# Designing a minibinder for a DUF493 protein, variant by variant

The target was a DUF493 domain-containing protein from Flavobacteriales.

Target sequence: MSKSTESFYLRLKEQLDNSTKWPSNYKFKFILKSNSKDQKKLIEIFKNLKTKIYTNHSSTKKFTSFTILVELNSSDHVIQIYKLASEIDGIISL

Starting binder sequence: SLQERVALLLHIGILGAKVKNSKDPKKALDEAVNQFEGVLDFIDDPIVLKAVIKLIKKVIKWYRKDRKKFKKYFKQLRKLLKQYKKKAAQ

Co-folded model of the target and the binder:
Amino acid sequence: MSKSTESFYLRLKEQLDNSTKWPSNYKFKFILKSNSKDQKKLIEIFKNLKTKIYTNHSSTKKFTSFTILVELNSSDHVIQIYKLASEIDGIISL
Amino acid sequence: SLQERVALLLHIGILGAKVKNSKDPKKALDEAVNQFEGVLDFIDDPIVLKAVIKLIKKVIKWYRKDRKKFKKYFKQLRKLLKQYKKKAAQ
Repeated sequence: MSKSTESFYLRLKEQLDNSTKWPSNYKFKFILKSNSKDQKKLIEIFKNLKTKIYTNHSSTKKFTSFTILVELNSSDHVIQIYKLASEIDGIISL
Repeated sequence: SLQERVALLLHIGILGAKVKNSKDPKKALDEAVNQFEGVLDFIDDPIVLKAVIKLIKKVIKWYRKDRKKFKKYFKQLRKLLKQYKKKAAQ
């Protein structure tokens, strides 16, 4: 992971800690091309968390968005989830 | 929301760094096109749209020497640039 990438995560952590009291509900939104293999990898990240997951297709149906609501205990956990998700090829983190 | 804007701007920044620092122009251009296609329908925030417009212009500039070799990707990038500009104007 590049130093510029790590600095982006540190900036997000600072913003979250300045604006959020933990534990808190966090809303992730991810976009993947519509296929089942990469979607399973995303869901696996959250396998031990209680989540509410909502999906929507893009107008072309080429992409699927996943809105994932989850209660987390820290900004570090949010960052870890973004880092894990970033390993999924082609993922878009919103 | 403000949180969604910050997360999106962060994603765009990370994407920019990844594409700029790539050692494989074909992979970088392919990823850039896929990413810009994927977010077009899901982003309405004008600040985020403007950030994507700026990044598309930067990608075209960074890989200008590869333009003739990768004509299809540059055609797609210019098409996406027009689409983002049109959406941002609405």

All structures and binding effects described here came from computer predictions, not laboratory measurements.

## E37W

This variant did essentially nothing to predicted binding relative to the starting design. In binder helix 2, E37 formed a salt bridge with target K62 and rested against target F63. Tryptophan kept only the F63 contact, suggesting that the charge pair was dispensable. The starting design remained the current lead.

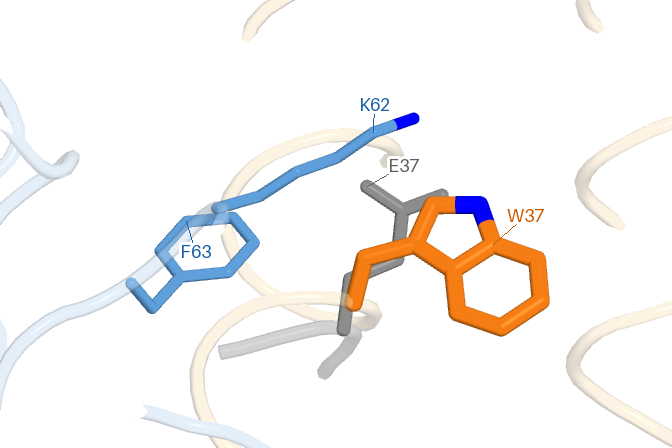
E37W beside target K62 and F63, with the old side chain gray, the new one orange and target residues blue. These views use one predicted model apiece and draw its polar contacts as dashes; the description keeps to bonds found in a majority of the models.

## L10Q

Predicted affinity following L10Q turned out about the same. The helix 1 leucine lay against target F8 and L12, while the polar glutamine reached only F8, at no apparent cost.

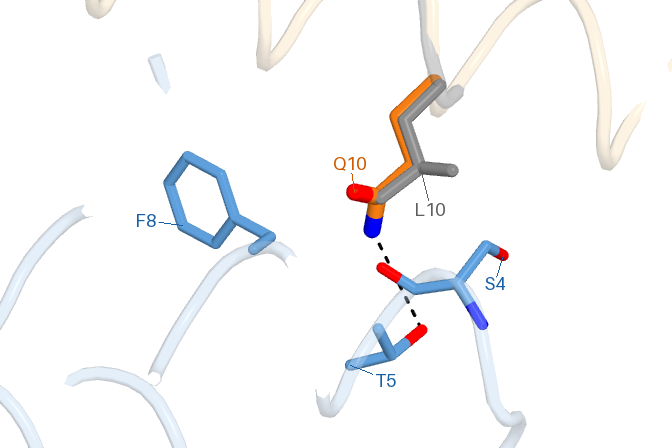
L10Q near target S4, T5 and F8, with the old binder laid onto the new pose.

## Q35D and G38L

This pair was predicted to destabilize binding. In helix 2, Q35 had touched target I92 and hydrogen-bonded to the backbone of target I91, while G38 grazed target I31, F63 and I92. The variant could not be placed reliably. Leucine may have crowded that surface, but neither replacement was tested alone.

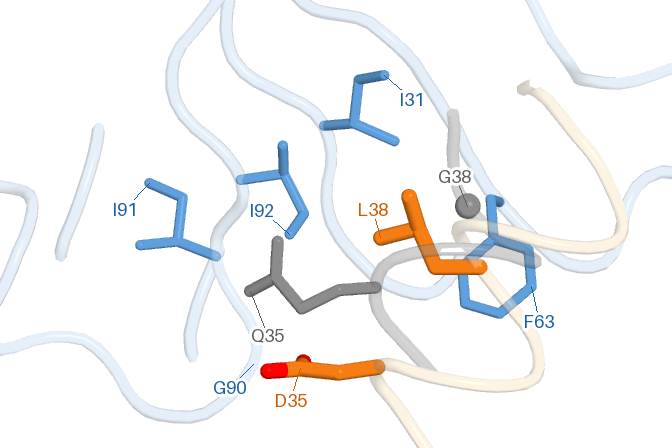
Q35D and G38L with target I31, F63, I91 and I92.

## L10S and I14W

Together, these helix 1 replacements made little difference to modelled binding. L10 had contacted target F8 and L12, and I14 had contacted target T5, F8 and Y9. Neither new residue held a consistent contact, although binder E4 now met target L94. The patch around target F8 appeared forgiving.

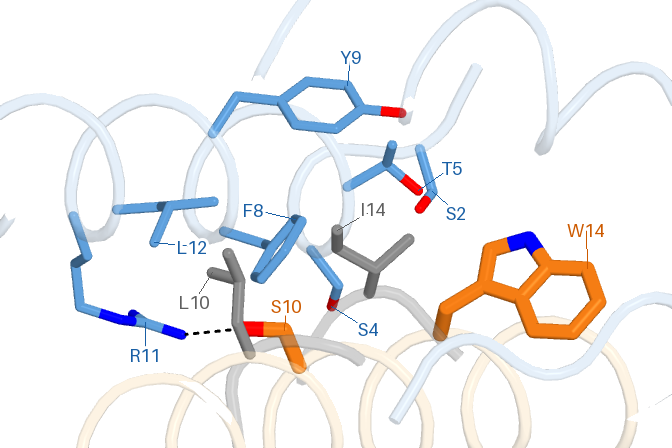
L10S and I14W with target T5, F8, Y9 and L12.

## G38Y and V39P

Computed affinity came out lower for this pair. G38 had sat close to the target's hydrophobic surface, with V39 against target I92, and the variant gave no trustworthy arrangement to inspect. Either tyrosine's bulk or a proline distorting helix 2 could have been responsible.

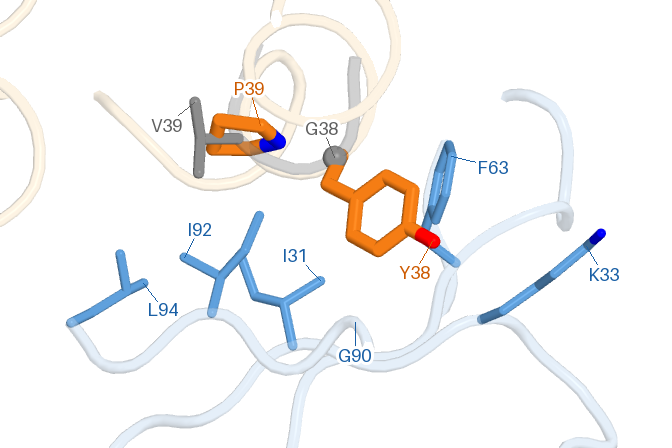
G38Y and V39P with target I31, F63, I92 and L94.

## I14T

The prediction for I14T was neutral. Isoleucine had nestled against target T5, F8 and Y9, whereas the smaller, more polar threonine only brushed T5 and F8. Binder Q3 picked up target L16. Again, close packing at position 14 seemed optional.

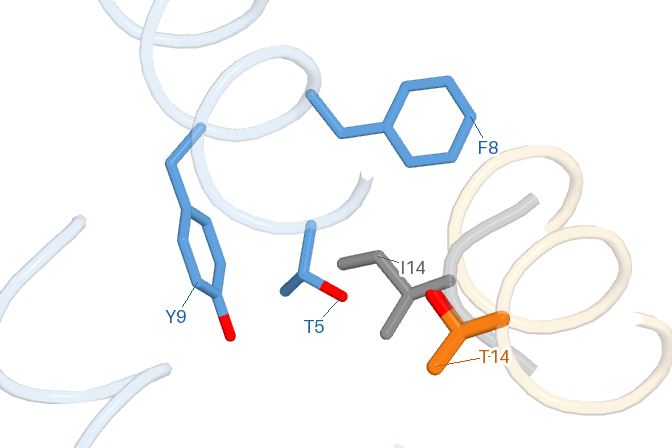
I14T beside target T5, F8 and Y9.

## D41V

This loop replacement left predicted binding essentially where it was. Aspartate touched target S58 and hydrogen-bonded to target S59. Valine kept S58, lost the bond and reached target F63. New contacts elsewhere may have compensated: binder A7 with target L94, binder F42 with target T64, and a hydrogen bond from binder H11 to the backbone of target I91.

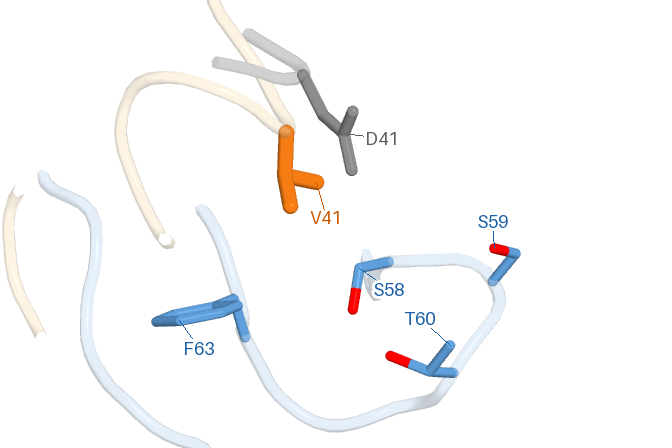
D41V with target S58, S59, T60 and F63.

## E4W and Q35N

Expected affinity following this pair was about unchanged. In helix 1, tryptophan traded E4's salt bridge with target K27 for packing against target K27 and K29, whose long carbon chains can support an aromatic ring. The shorter N35 kept target I92 but lost the hydrogen bond to target I91. The starting design was still the current lead.

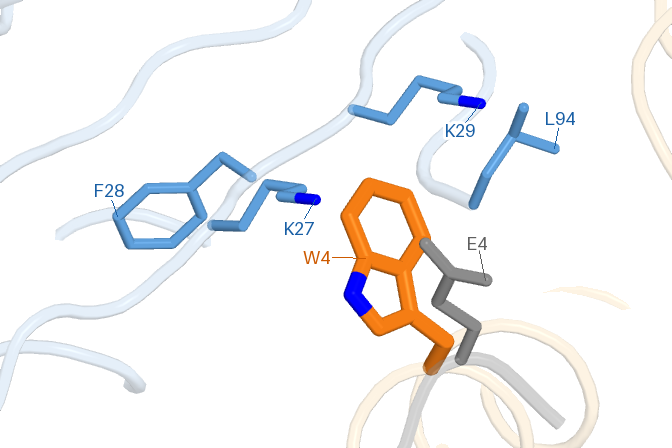
E4W with target K27, F28, K29 and L94.

## N34H and Y73K

This variant was predicted to stabilize binding greatly, and it became the current lead. In helix 2, N34 had only skimmed target K33, F63 and I92. Histidine settled against target K33, G90 and I92 and hydrogen-bonded to the G90 backbone. Binder H11 gained target Y82 and binder F42 gained target N56, while binder H11 and V39 let go of target I92.

Position 73, in helix 4, had no lasting target contact before or after. Histidine, with a ring that can both pack and hydrogen-bond, was therefore the likelier contributor, but no variant separated the two. Both were carried forward.

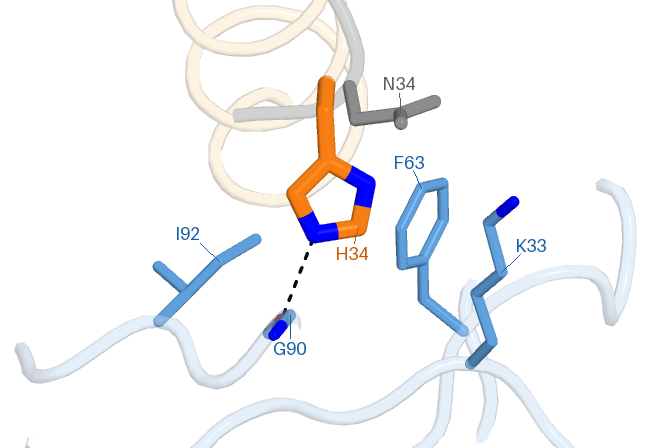
N34H with target K33, F63, G90 and I92.

## E4I

Relative to the new lead, E4I reduced predicted binding. The salt bridge with target K27 gave way to a glancing contact. Tryptophan had been tolerated here in an earlier pair, perhaps because it supplied packing that isoleucine could not.

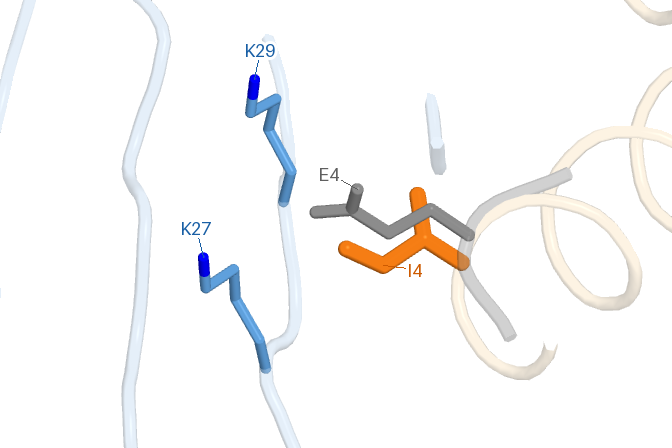
E4I beside target K27 and K29.

## F42T

Modelled affinity following F42T turned out far lower. From its binder loop, the phenylalanine had spanned target I31, N56, H57, S58 and S65. The variant's placement was uncertain, but threonine was probably too small to cover that surface.

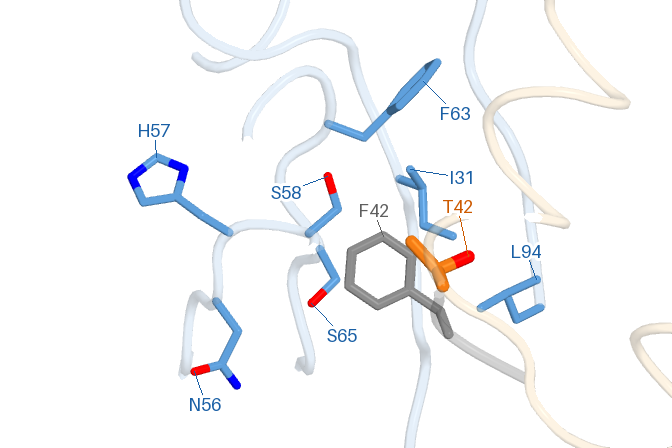
F42T with target I31, N56, H57, S58 and S65.

## H11G

The computed verdict on H11G was weaker binding. The helix 1 histidine had leaned on target Y82 and S93, while glycine merely grazed target F8. Binder V39 regained target I92, but the missing ring, and possibly glycine's poor fit to a helix, seemed to matter more.

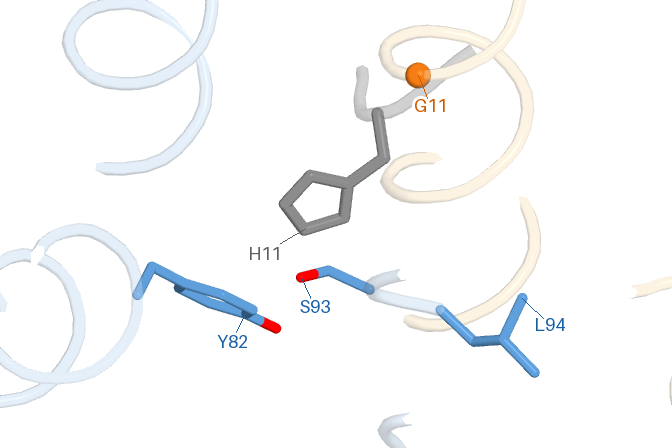
H11G with target Y82, S93 and L94.

## Q3L and F42K

These replacements lowered predicted binding. Position 3, in helix 1, switched from target Y26 to L16. K42 touched target I31 and L94 but gave up target N56, H57, S58 and S65.

Elsewhere, binder E4 lost its salt bridge, binder H11 lost target Y82 and binder H34 lost target I92, which binder H11 and V39 now touched. Binder E31 also approached the like-charged target D89. Losing the aromatic ring was a plausible cause, given F42T, though Q3L may have contributed.

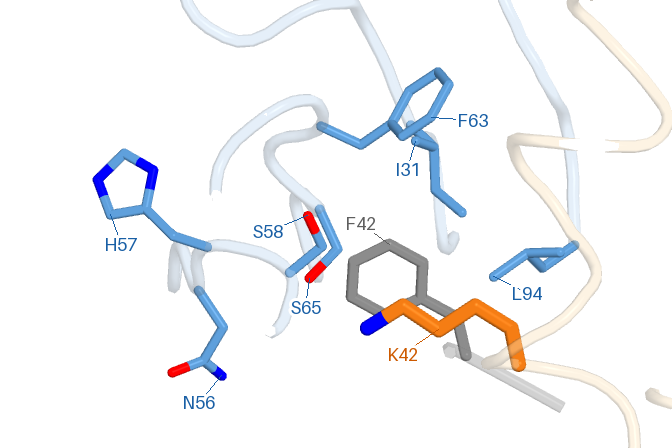
F42K with target I31, N56, H57, S58, S65 and L94.

## L10A

Predicted affinity following L10A turned out far higher, making this variant the current lead. Alanine kept target L12 and released target F8, while binder Q3 gained a hydrogen bond to target T20. A small, nonpolar, helix-favoring residue may have let helix 1 seat better. Polar glutamine and serine had brought no such gain, although both were tried on the starting design, and serine only in a pair.

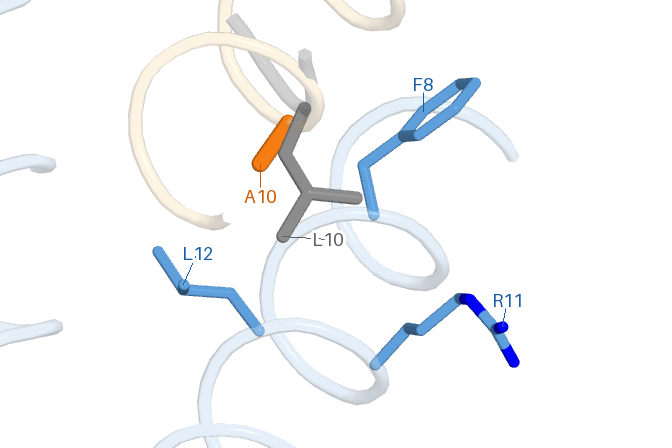
L10A beside target F8, R11 and L12.

## A7R

This replacement was predicted to be strongly destabilizing for binding. In helix 1, A7 lightly touched target L12, Y26, Y82 and L94, and the much longer arginine found only faint contacts too. Binder A10 gained target F8, but binder Q3 lost target T20 and Y26, and binder V6 lost target Q15. Arginine probably pushed the start of the helix away.

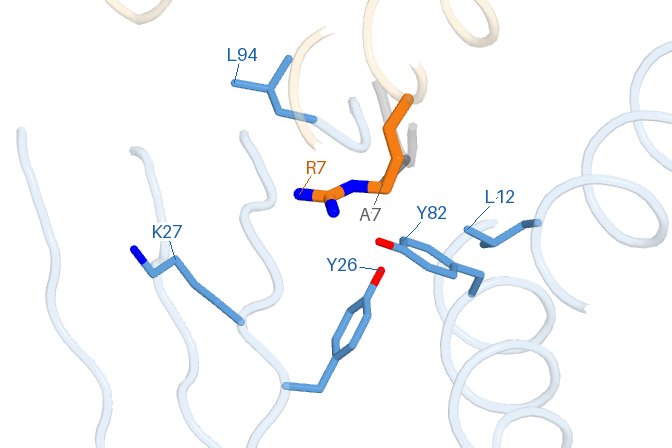
A7R with target L12, Y26, K27, Y82 and L94.

## G38M

G38M sharply reduced modelled binding. Methionine pressed against target I31, F63 and I92, which glycine had only brushed. However, binder H34 lost its packing with target G90 and I92 and its hydrogen bond to G90. The added bulk apparently displaced more valuable contacts, consistent with the earlier pairs that put leucine or tyrosine here.

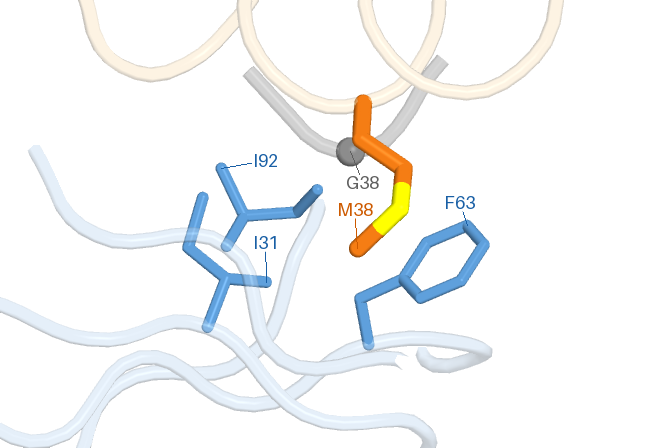
G38M with target I31, F63 and I92.

## L8A

Computed affinity following L8A was higher, and the replacement was kept. Leucine and alanine both contacted target L94 from helix 1, so the differences lay elsewhere. Binder E4 added packing against target K27, binder V39 reached target I31, and the backbone of binder F42 hydrogen-bonded to target K29. Binder Q35 lost its hydrogen bond to target I91, and binder E37 its salt bridge to target K62. The smaller side chain may have allowed a better overall fit.

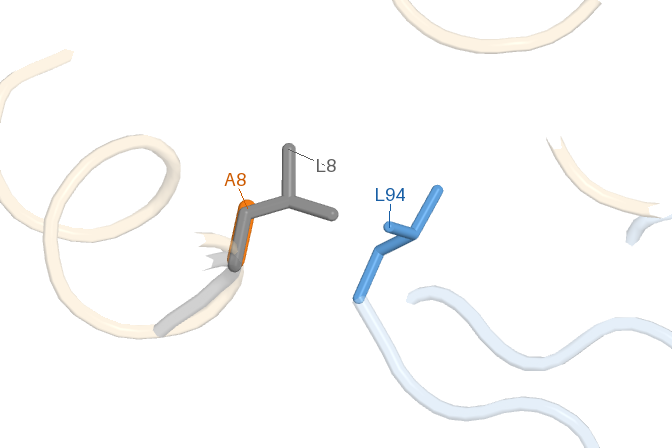
L8A beside target L94.

## The final design: L8A, L10A, N34H and Y73K

The best design overall carried these four replacements. It was predicted to bind far better than the start, with a confidently modelled interface.

Final binder sequence: SLQERVAALAHIGILGAKVKNSKDPKKALDEAVHQFEGVLDFIDDPIVLKAVIKLIKKVIKWYRKDRKKFKKKFKQLRKLLKQYKKKAAQ

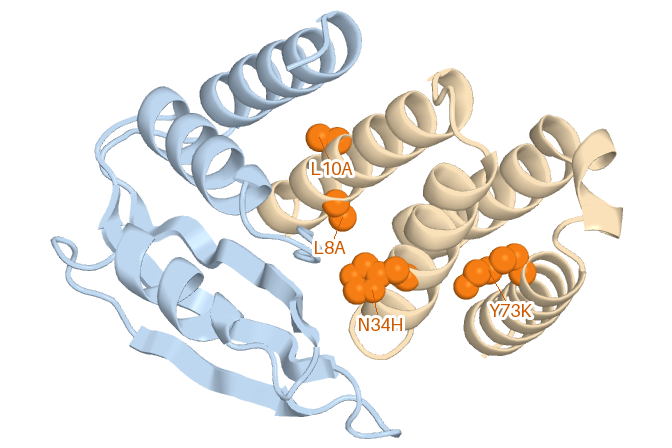
The final complex, with the target pale blue, the binder pale orange and side chains that differ from the start as orange spheres.

## What this target wants from a binder

The predictions favored ring-bearing side chains at the main anchors: binder F42 across target I31, N56 to S58 and S65, and binder H11 against target Y82 and S93. Binder H34, hydrogen-bonded to target G90, probably belonged with them, though it arrived alongside K73. Binder position 4 seemed to need real engagement with target K27, such as glutamate's salt bridge.

Around those anchors, the predictions favored small binder residues: alanine at 7, 8 and 10, and glycine at 38. Positions 14, 37 and 41 tolerated the replacements tried. The changes to avoid were removing the rings at 11 or 42 and adding bulk at 7 or 38, where a larger side chain appeared to cost other binder residues their contacts.